Side-chain substitutions in a nanobody modelled against a RelE/ParE family toxin

A binder at this site had to meet charged, polar and nonpolar groups lying close together on strands, loops and helices. Covering nonpolar surface is generally favorable, but polar groups buried along with it need partners to replace the water they lose. The target was a type II toxin-antitoxin system RelE/ParE family toxin from Actinomycetes, and the binder was a 114-residue nanobody, numbered sequentially. All structures and binding outcomes came from computation and were not measured.

Target sequence: MYRDWVWWPNDPGRRSRALEEFKDLPKPVRGELLALIRRFLQGESRFKDVKDLGGGIKEIRHRAGNNHYRVLFFIEGEVCVGLTCFYKNQNKTERDDLERARSRRASYG

Starting nanobody: QVQLVESGGGLVQVGGSLRLSCVVSGSNFSFLTIGWYRQAPGKRREMVADISGLGSTRYAGSVKGRFTISRDNAKKTSYLQMNNVKPEDTGVYYCRLGLRSRYWGQGTQVTVSS

Here is the predicted structure of the unmutated complex.
Amino acid sequence: MYRDWVWWPNDPGRRSRALEEFKDLPKPVRGELLALIRRFLQGESRFKDVKDLGGGIKEIRHRAGNNHYRVLFFIEGEVCVGLTCFYKNQNKTERDDLERARSRRASYG
Amino acid sequence: QVQLVESGGGLVQVGGSLRLSCVVSGSNFSFLTIGWYRQAPGKRREMVADISGLGSTRYAGSVKGRFTISRDNAKKTSYLQMNNVKPEDTGVYYCRLGLRSRYWGQGTQVTVSS
Repeated sequence: MYRDWVWWPNDPGRRSRALEEFKDLPKPVRGELLALIRRFLQGESRFKDVKDLGGGIKEIRHRAGNNHYRVLFFIEGEVCVGLTCFYKNQNKTERDDLERARSRRASYG
Repeated sequence: QVQLVESGGGLVQVGGSLRLSCVVSGSNFSFLTIGWYRQAPGKRREMVADISGLGSTRYAGSVKGRFTISRDNAKKTSYLQMNNVKPEDTGVYYCRLGLRSRYWGQGTQVTVSS
């Protein structure tokens, strides 16, 4: 179980591009992703909803029709840090999205 | 520029109640943890309560069951409801925006008298 979810860079004085990406998603999708986030924090995620991408980066997955929605994040102690959010017309995370998450994680803290 | 302003402090009788407010400006409040800390003279600043962006709360053992933290994201405000106050609750109360952040309010004095 984890205590909290924050959005990179988790700095009140800085613009959070991760949060902006989340807010750009359709309202119903944001609701579903928040529900999945809450389930993950409680240790109640289903096998198919979360994928380990290696290098300490995990992926929460949601599908609405033909659209695939992703939240990439990592765990720091009791806190989960959302790194990037996006949608794709296909069922895979592209290299550019993973590199963005890795770059943001490297700059965290 | 991020600013936090506490209010609602003052003199309160033992066993009484007081409600503190912390108004935040210059930041995206909704997904940031906001917390209340206190400092008595000669003591270190200690956590009293915090509330995450998703609404999860945490309390110091000394205040659990007596204090309640809440937030109103539309008003960018956190509240600390202090009930059944004790002399040990006397101190300056500060709010903090963000985990391990440098963003604090100026503080509001709470004095519990018998």

In the starting model, the target's loop residue P12 lay against binder V2, S27, L32, L97, S101 and Y103. Binder F31 rested on target W7 and L19, while binder D50 and R100 formed salt bridges with target R3 and E76, respectively. Each design was made from the running best, initially this sequence, and compared with it. All substitutions were in the binder.

The first design combined T33D, L54P and L97Y, and computed binding went down sharply. No reliable pose emerged, so the new contacts were unknown. T33 in CDR1 had hydrogen-bonded to target D4, which an aspartate might repel. Proline constrained the CDR2 backbone near the target's W5 and L34, and tyrosine added bulk where CDR3 met target P12. Any of these could have contributed.

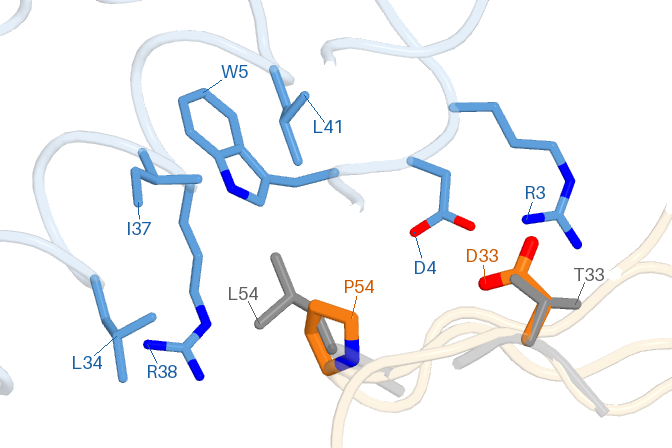
L54P and T33D laid onto the earlier pose near target D4, W5 and L34, with old side chains gray, new ones orange and target residues blue. These views use one predicted model apiece and draw its polar contacts as dashes; a bond that most other predictions lack is treated as absent in the text.

T33H with Y103E had a strongly negative predicted effect and left the pose uncertain. Y103 in CDR3 had hydrogen-bonded to target D11 and covered target P12. Glutamate offered no ring and the same charge as D11, while histidine may have been too large to replace threonine beside target D4.

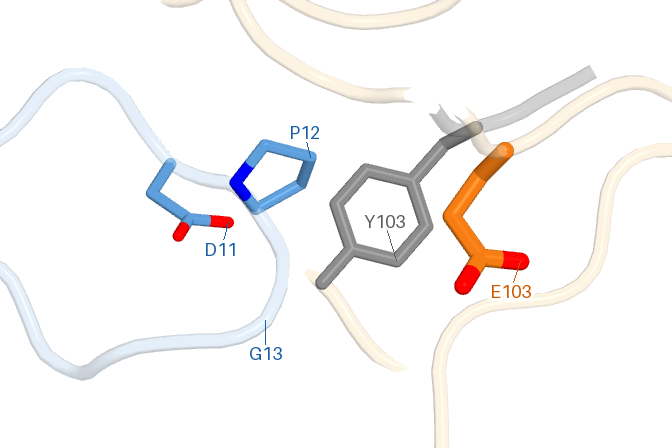
Y103E beside target D11, P12 and G13.

N28I and T33S together left computed binding about the same. Serine kept the hydrogen bond to target D4 and added another through its backbone, suggesting that a small hydroxyl residue suited this position. Isoleucine lost asparagine's faint contact with target L19 and K23. The pose shifted, with binder F29 reaching target K23 and binder F31 moving from target W7 to W5, while binder S27 left target P12. Neither substitution was retained.

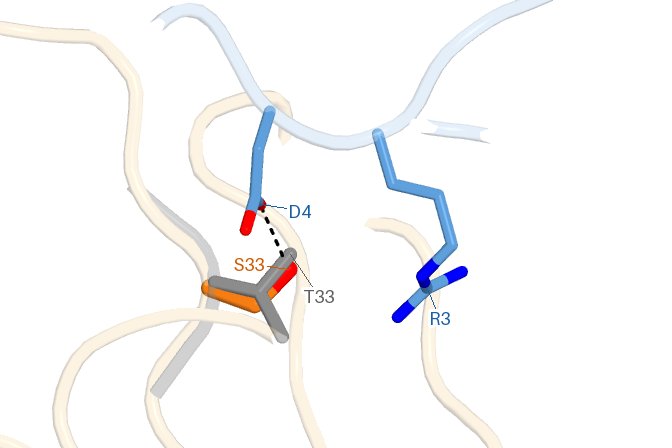
T33S near target R3 and D4, with the old binder laid onto the new pose.

G53K and R100W were predicted to weaken binding greatly, and the complex could not be modelled with confidence. Tryptophan could not replace the salt bridge from CDR3 to target E76. Lysine might have complemented target D4, which G53 in CDR2 had grazed, but there may have been no room for so long a side chain.

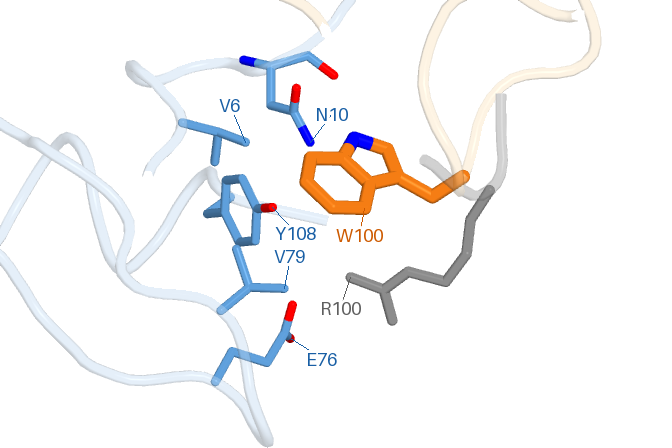
R100W laid onto the earlier pose near target N10, E76 and Y108.

With F31Y, R100I and Y103N, computed binding fell steeply and no dependable pose was found. Position 31 kept an aromatic ring of the kind that had met target W7 and L19. The other substitutions removed both the charge facing target E76 and the ring covering target P12, which seemed the likelier liabilities.

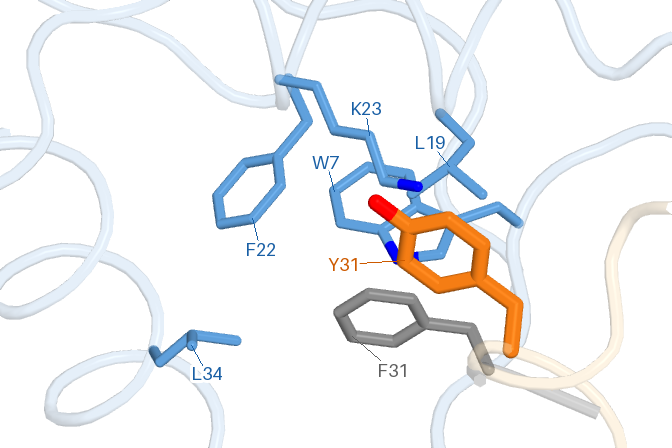
F31Y laid onto the earlier pose near target W7, L19 and K23.

The predicted effect of R58Q with R100I was strongly negative, again without a trustworthy pose. R58 in CDR2 had sat near target R3, so glutamine should have relieved a repulsion between like charges. Any such benefit may have been outweighed by losing the salt bridge to target E76.

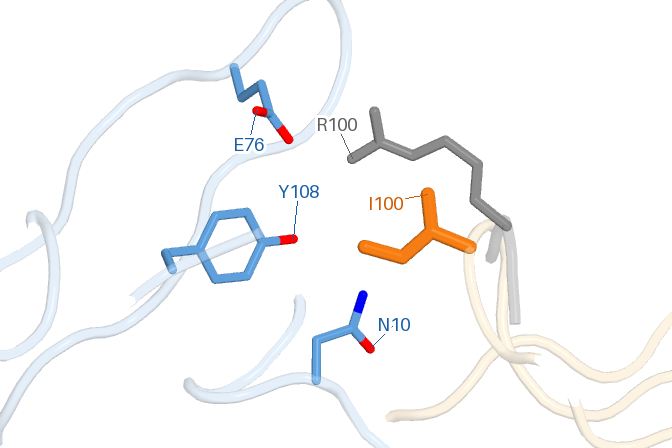
R100I laid onto the earlier pose near target N10, E76 and Y108.

D50L, T57N and Y103L lowered computed binding by a large margin and gave no credible placement. The leucines could supply neither the CDR2 salt bridge to target R3 nor the CDR3 hydrogen bond to target D11. Binder T57 had only brushed target R3, so its replacement was harder to interpret.

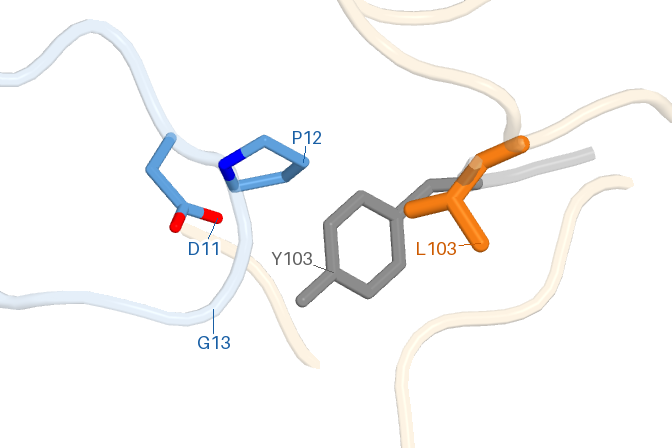
Y103L beside target D11, P12 and G13.

For D50G, R58Y and L99M, computed binding went down. Neither glycine nor tyrosine held a lasting target contact, so the salt bridge to target R3 disappeared along with the neighboring repulsion. Methionine in CDR3 only skimmed target D4 and V79, much as leucine had, and binder S27 stopped packing against target P12. The lost salt bridge was a plausible cause.

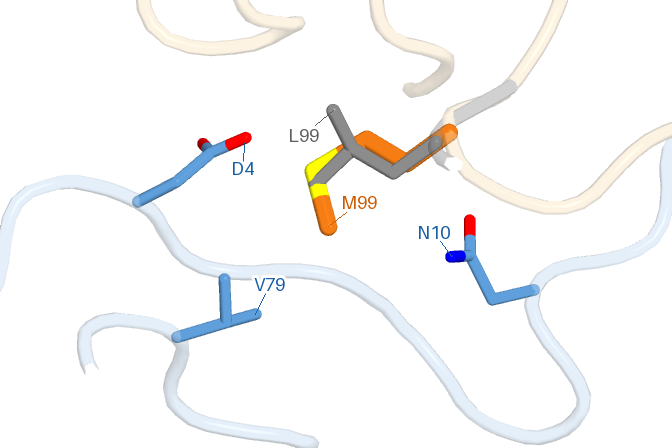
L99M near target D4, N10 and V79.

F31L with T33S was predicted to weaken binding severely, and the pose became unreliable. Serine at 33 had been tolerated alongside N28I, so suspicion fell on position 31, where leucine may have covered target W7 and L19 less well than a flat ring.

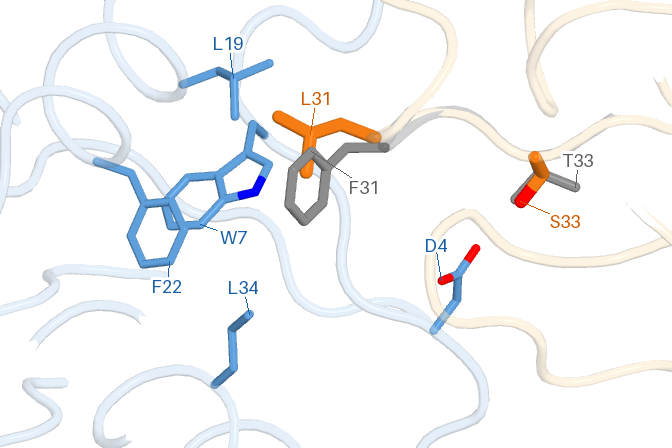
F31L and T33S laid onto the earlier pose near target D4, W7 and L19.

N28H and F31Y raised computed binding, and this design became the running best. Histidine packed against target L19, which asparagine had hardly reached, and tyrosine preserved the contacts with target W7 and L19. The backbone of binder L54 also gained a hydrogen bond to target R38. Two CDR1 rings appeared to suit the exposed helical leucine, although their contributions were not separated.

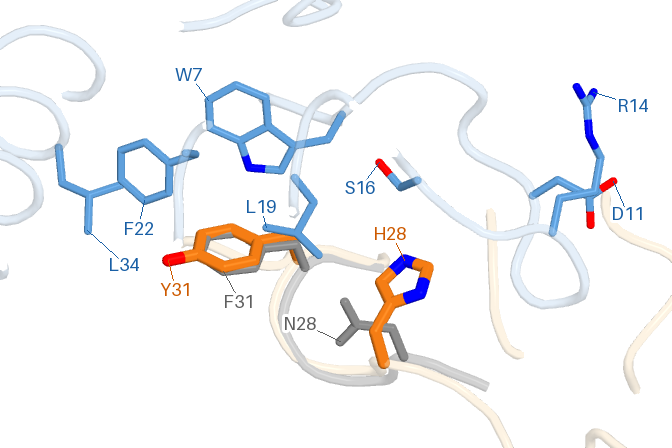
N28H and F31Y near target W7, L19 and F22.

S101N alone had a positive predicted effect and was carried forward. This CDR3 position had touched target P12 as serine and lay against target D11 as asparagine, while binder R100 gained packing on target Y108. The slightly longer polar side chain may have seated CDR3 better along the loop.

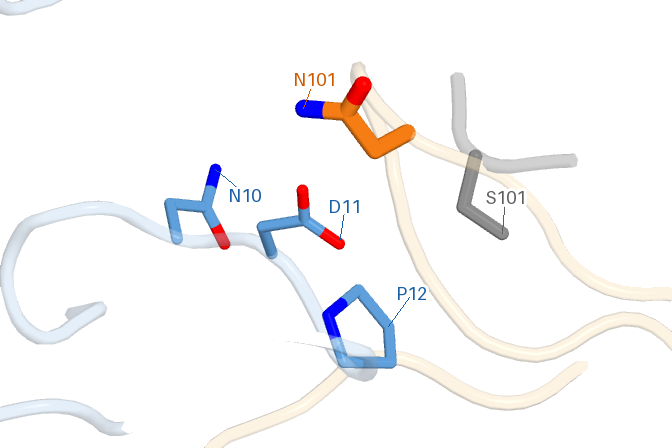
S101N beside target N10, D11 and P12.

L32Y and L54F were predicted to weaken binding. Tyrosine extended the CDR1 contact from target P12 to N10 and D11, and binder Y103 gained packing on target D11. Phenylalanine spread across target W5, L34, I37, R38 and L41. However, the backbone hydrogen bond to target R38 disappeared and binder Y31 left target L34, so broader coverage may have come at a cost in fit.

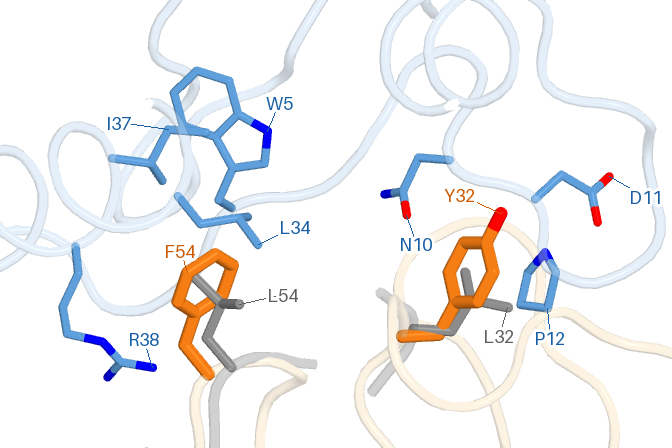
L32Y and L54F with target W5, N10, D11, P12, L34, I37 and R38.

Computed binding also went down with H28D, S30E and N101S. Aspartate gave up histidine's packing on target L19 and formed no salt bridge with the nearby target K23, while glutamate, like the serine before it, found no stable partner. Position 101 returned from target D11 to P12, undoing the earlier favorable substitution. Binder Y31 moved from target L34 to K23, and binder S52 and S56 lost their contacts with target D4 and R3.

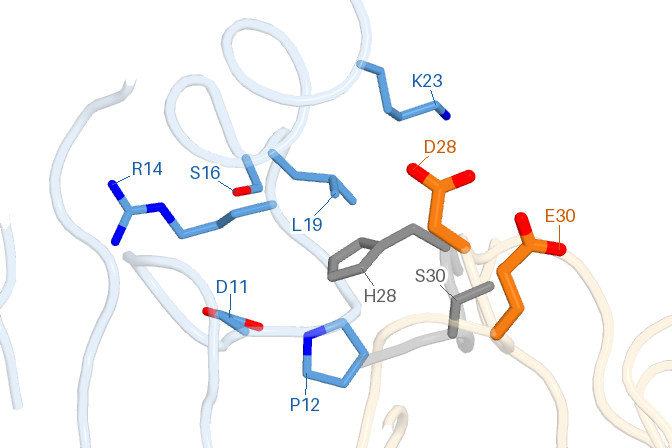
H28D and S30E near target R14, S16, L19 and K23.

L32Y by itself had a negative predicted effect. The ring again reached target N10, D11 and P12, binder Y103 again packed on target D11, and binder Y31 again lost target L34. This suggested that the larger residue disturbed its CDR1 neighbor, and it could account for the decline seen with L54F present.

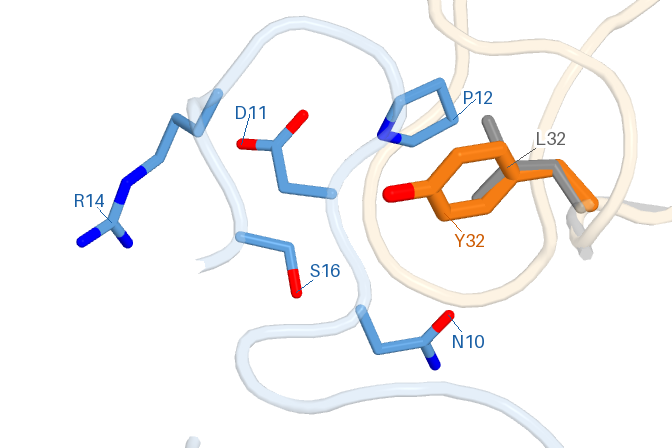
L32Y beside target N10, D11 and P12.

S27P sent computed binding down sharply, leaving no well-defined pose. This CDR1 serine had packed on target P12 and hydrogen-bonded to its backbone. Proline has no hydrogen-bond donor and restricts the chain, and either property could have unsettled the loop.

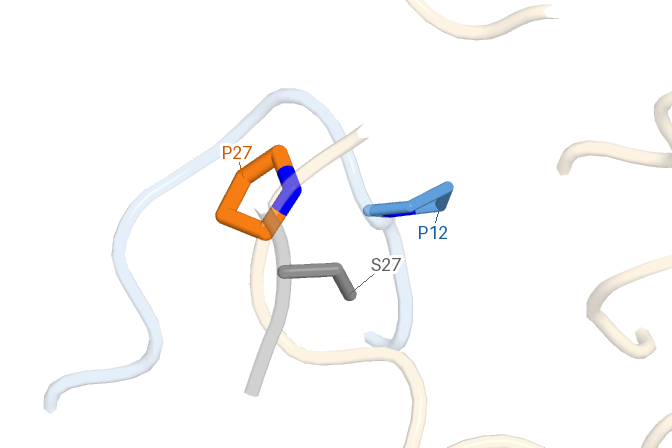
S27P beside target P12.

L97W was predicted to weaken binding greatly and likewise gave no reliable complex. Leucine in CDR3 had been among the residues enclosing target P12. Tryptophan probably overfilled that space, a reading consistent with the earlier design containing L97Y.

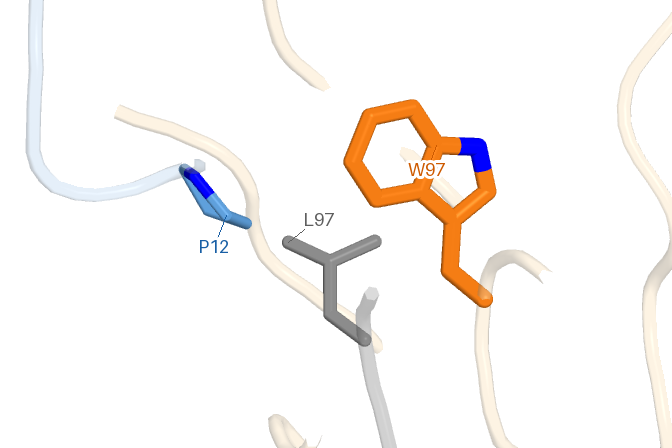
L97W beside target P12.

With L32Y, G53S and L54F, computed binding went up, and all three entered the running best. This design differed from the unfavorable L32Y and L54F pair only by G53S, so serine was responsible for the reversal in this background. Where glycine had grazed target D4, serine hydrogen-bonded to D4 and to the backbone of target W5. These bonds may have positioned CDR2, since binder F54 now covered target W5, L34, I37, R38 and L41 while keeping the backbone hydrogen bond to R38. Binder Y32 again spanned target N10 to P12, and binder N101 bonded to the backbone of target N10, although binder Y31 lost target W7 and L34.

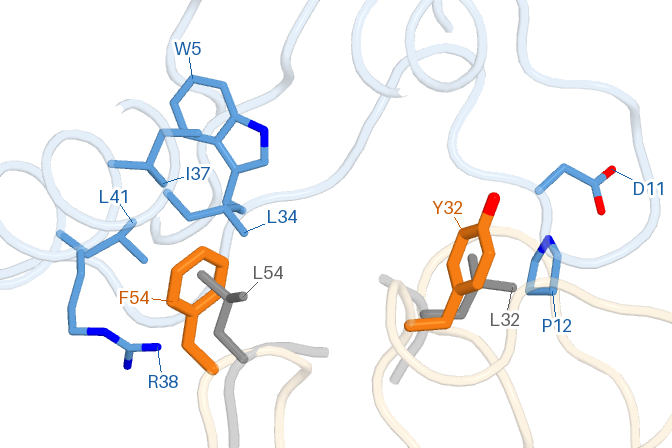
L32Y and L54F with target W5, D11, P12, L34, I37, R38 and L41.

Y31F and F54L restored two starting residues, and the predicted effect was negative. Phenylalanine at 31 kept target L19 and added K23, whereas leucine at 54 retained only packing on target R38, losing the hydrogen bond and the nonpolar patch. Position 54 was therefore the likelier cause, though it was not tested separately.

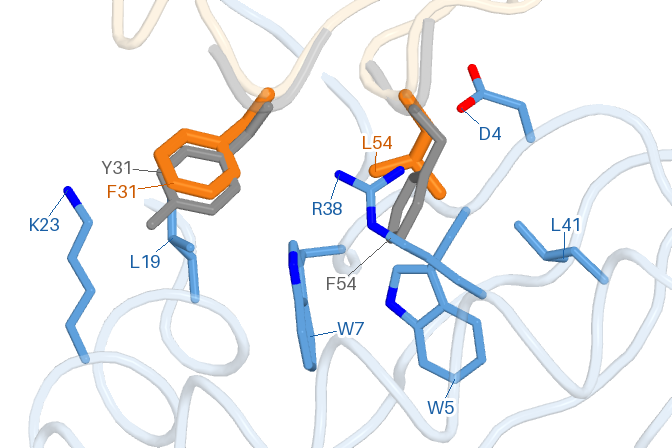
Y31F and F54L near target W5, W7, L19, K23, R38 and L41.

The best design overall carried N28H, F31Y, L32Y, G53S, L54F and S101N. Its computed binding was far stronger than that of the starting nanobody, and its interface was modelled with confidence.

Final nanobody: QVQLVESGGGLVQVGGSLRLSCVVSGSHFSYYTIGWYRQAPGKRREMVADISSFGSTRYAGSVKGRFTISRDNAKKTSYLQMNNVKPEDTGVYYCRLGLRNRYWGQGTQVTVSS

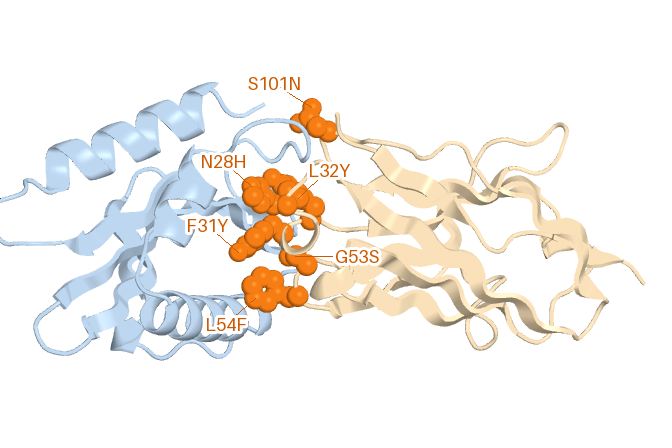
The final complex, with the target pale blue, the binder pale orange and side chains that differ from the start as orange spheres.

The predictions favored a close fit around the target's N10 to G13 loop, with serine at binder position 27, leucine at 97, asparagine at 101 and tyrosine at 103. Target L19 was best met by histidine at 28 and an aromatic residue at 31. Target D4 suited small hydroxyl side chains at 33 and 53, and with S53 present, phenylalanine at 54 appeared to suit the patch around target W5, L34, I37 and L41. The favored designs kept binder D50 opposite target R3 and binder R100 opposite target E76, although neither was substituted alone.

The predictions disfavored proline at binder position 27, tryptophan at 97 and tyrosine at 32 on its own. Combinations that removed either salt bridge, replaced Y103, or put aspartate or histidine at 33 also fared poorly. Added bulk on the binder was most convincing when the hydrogen bonds around it were preserved.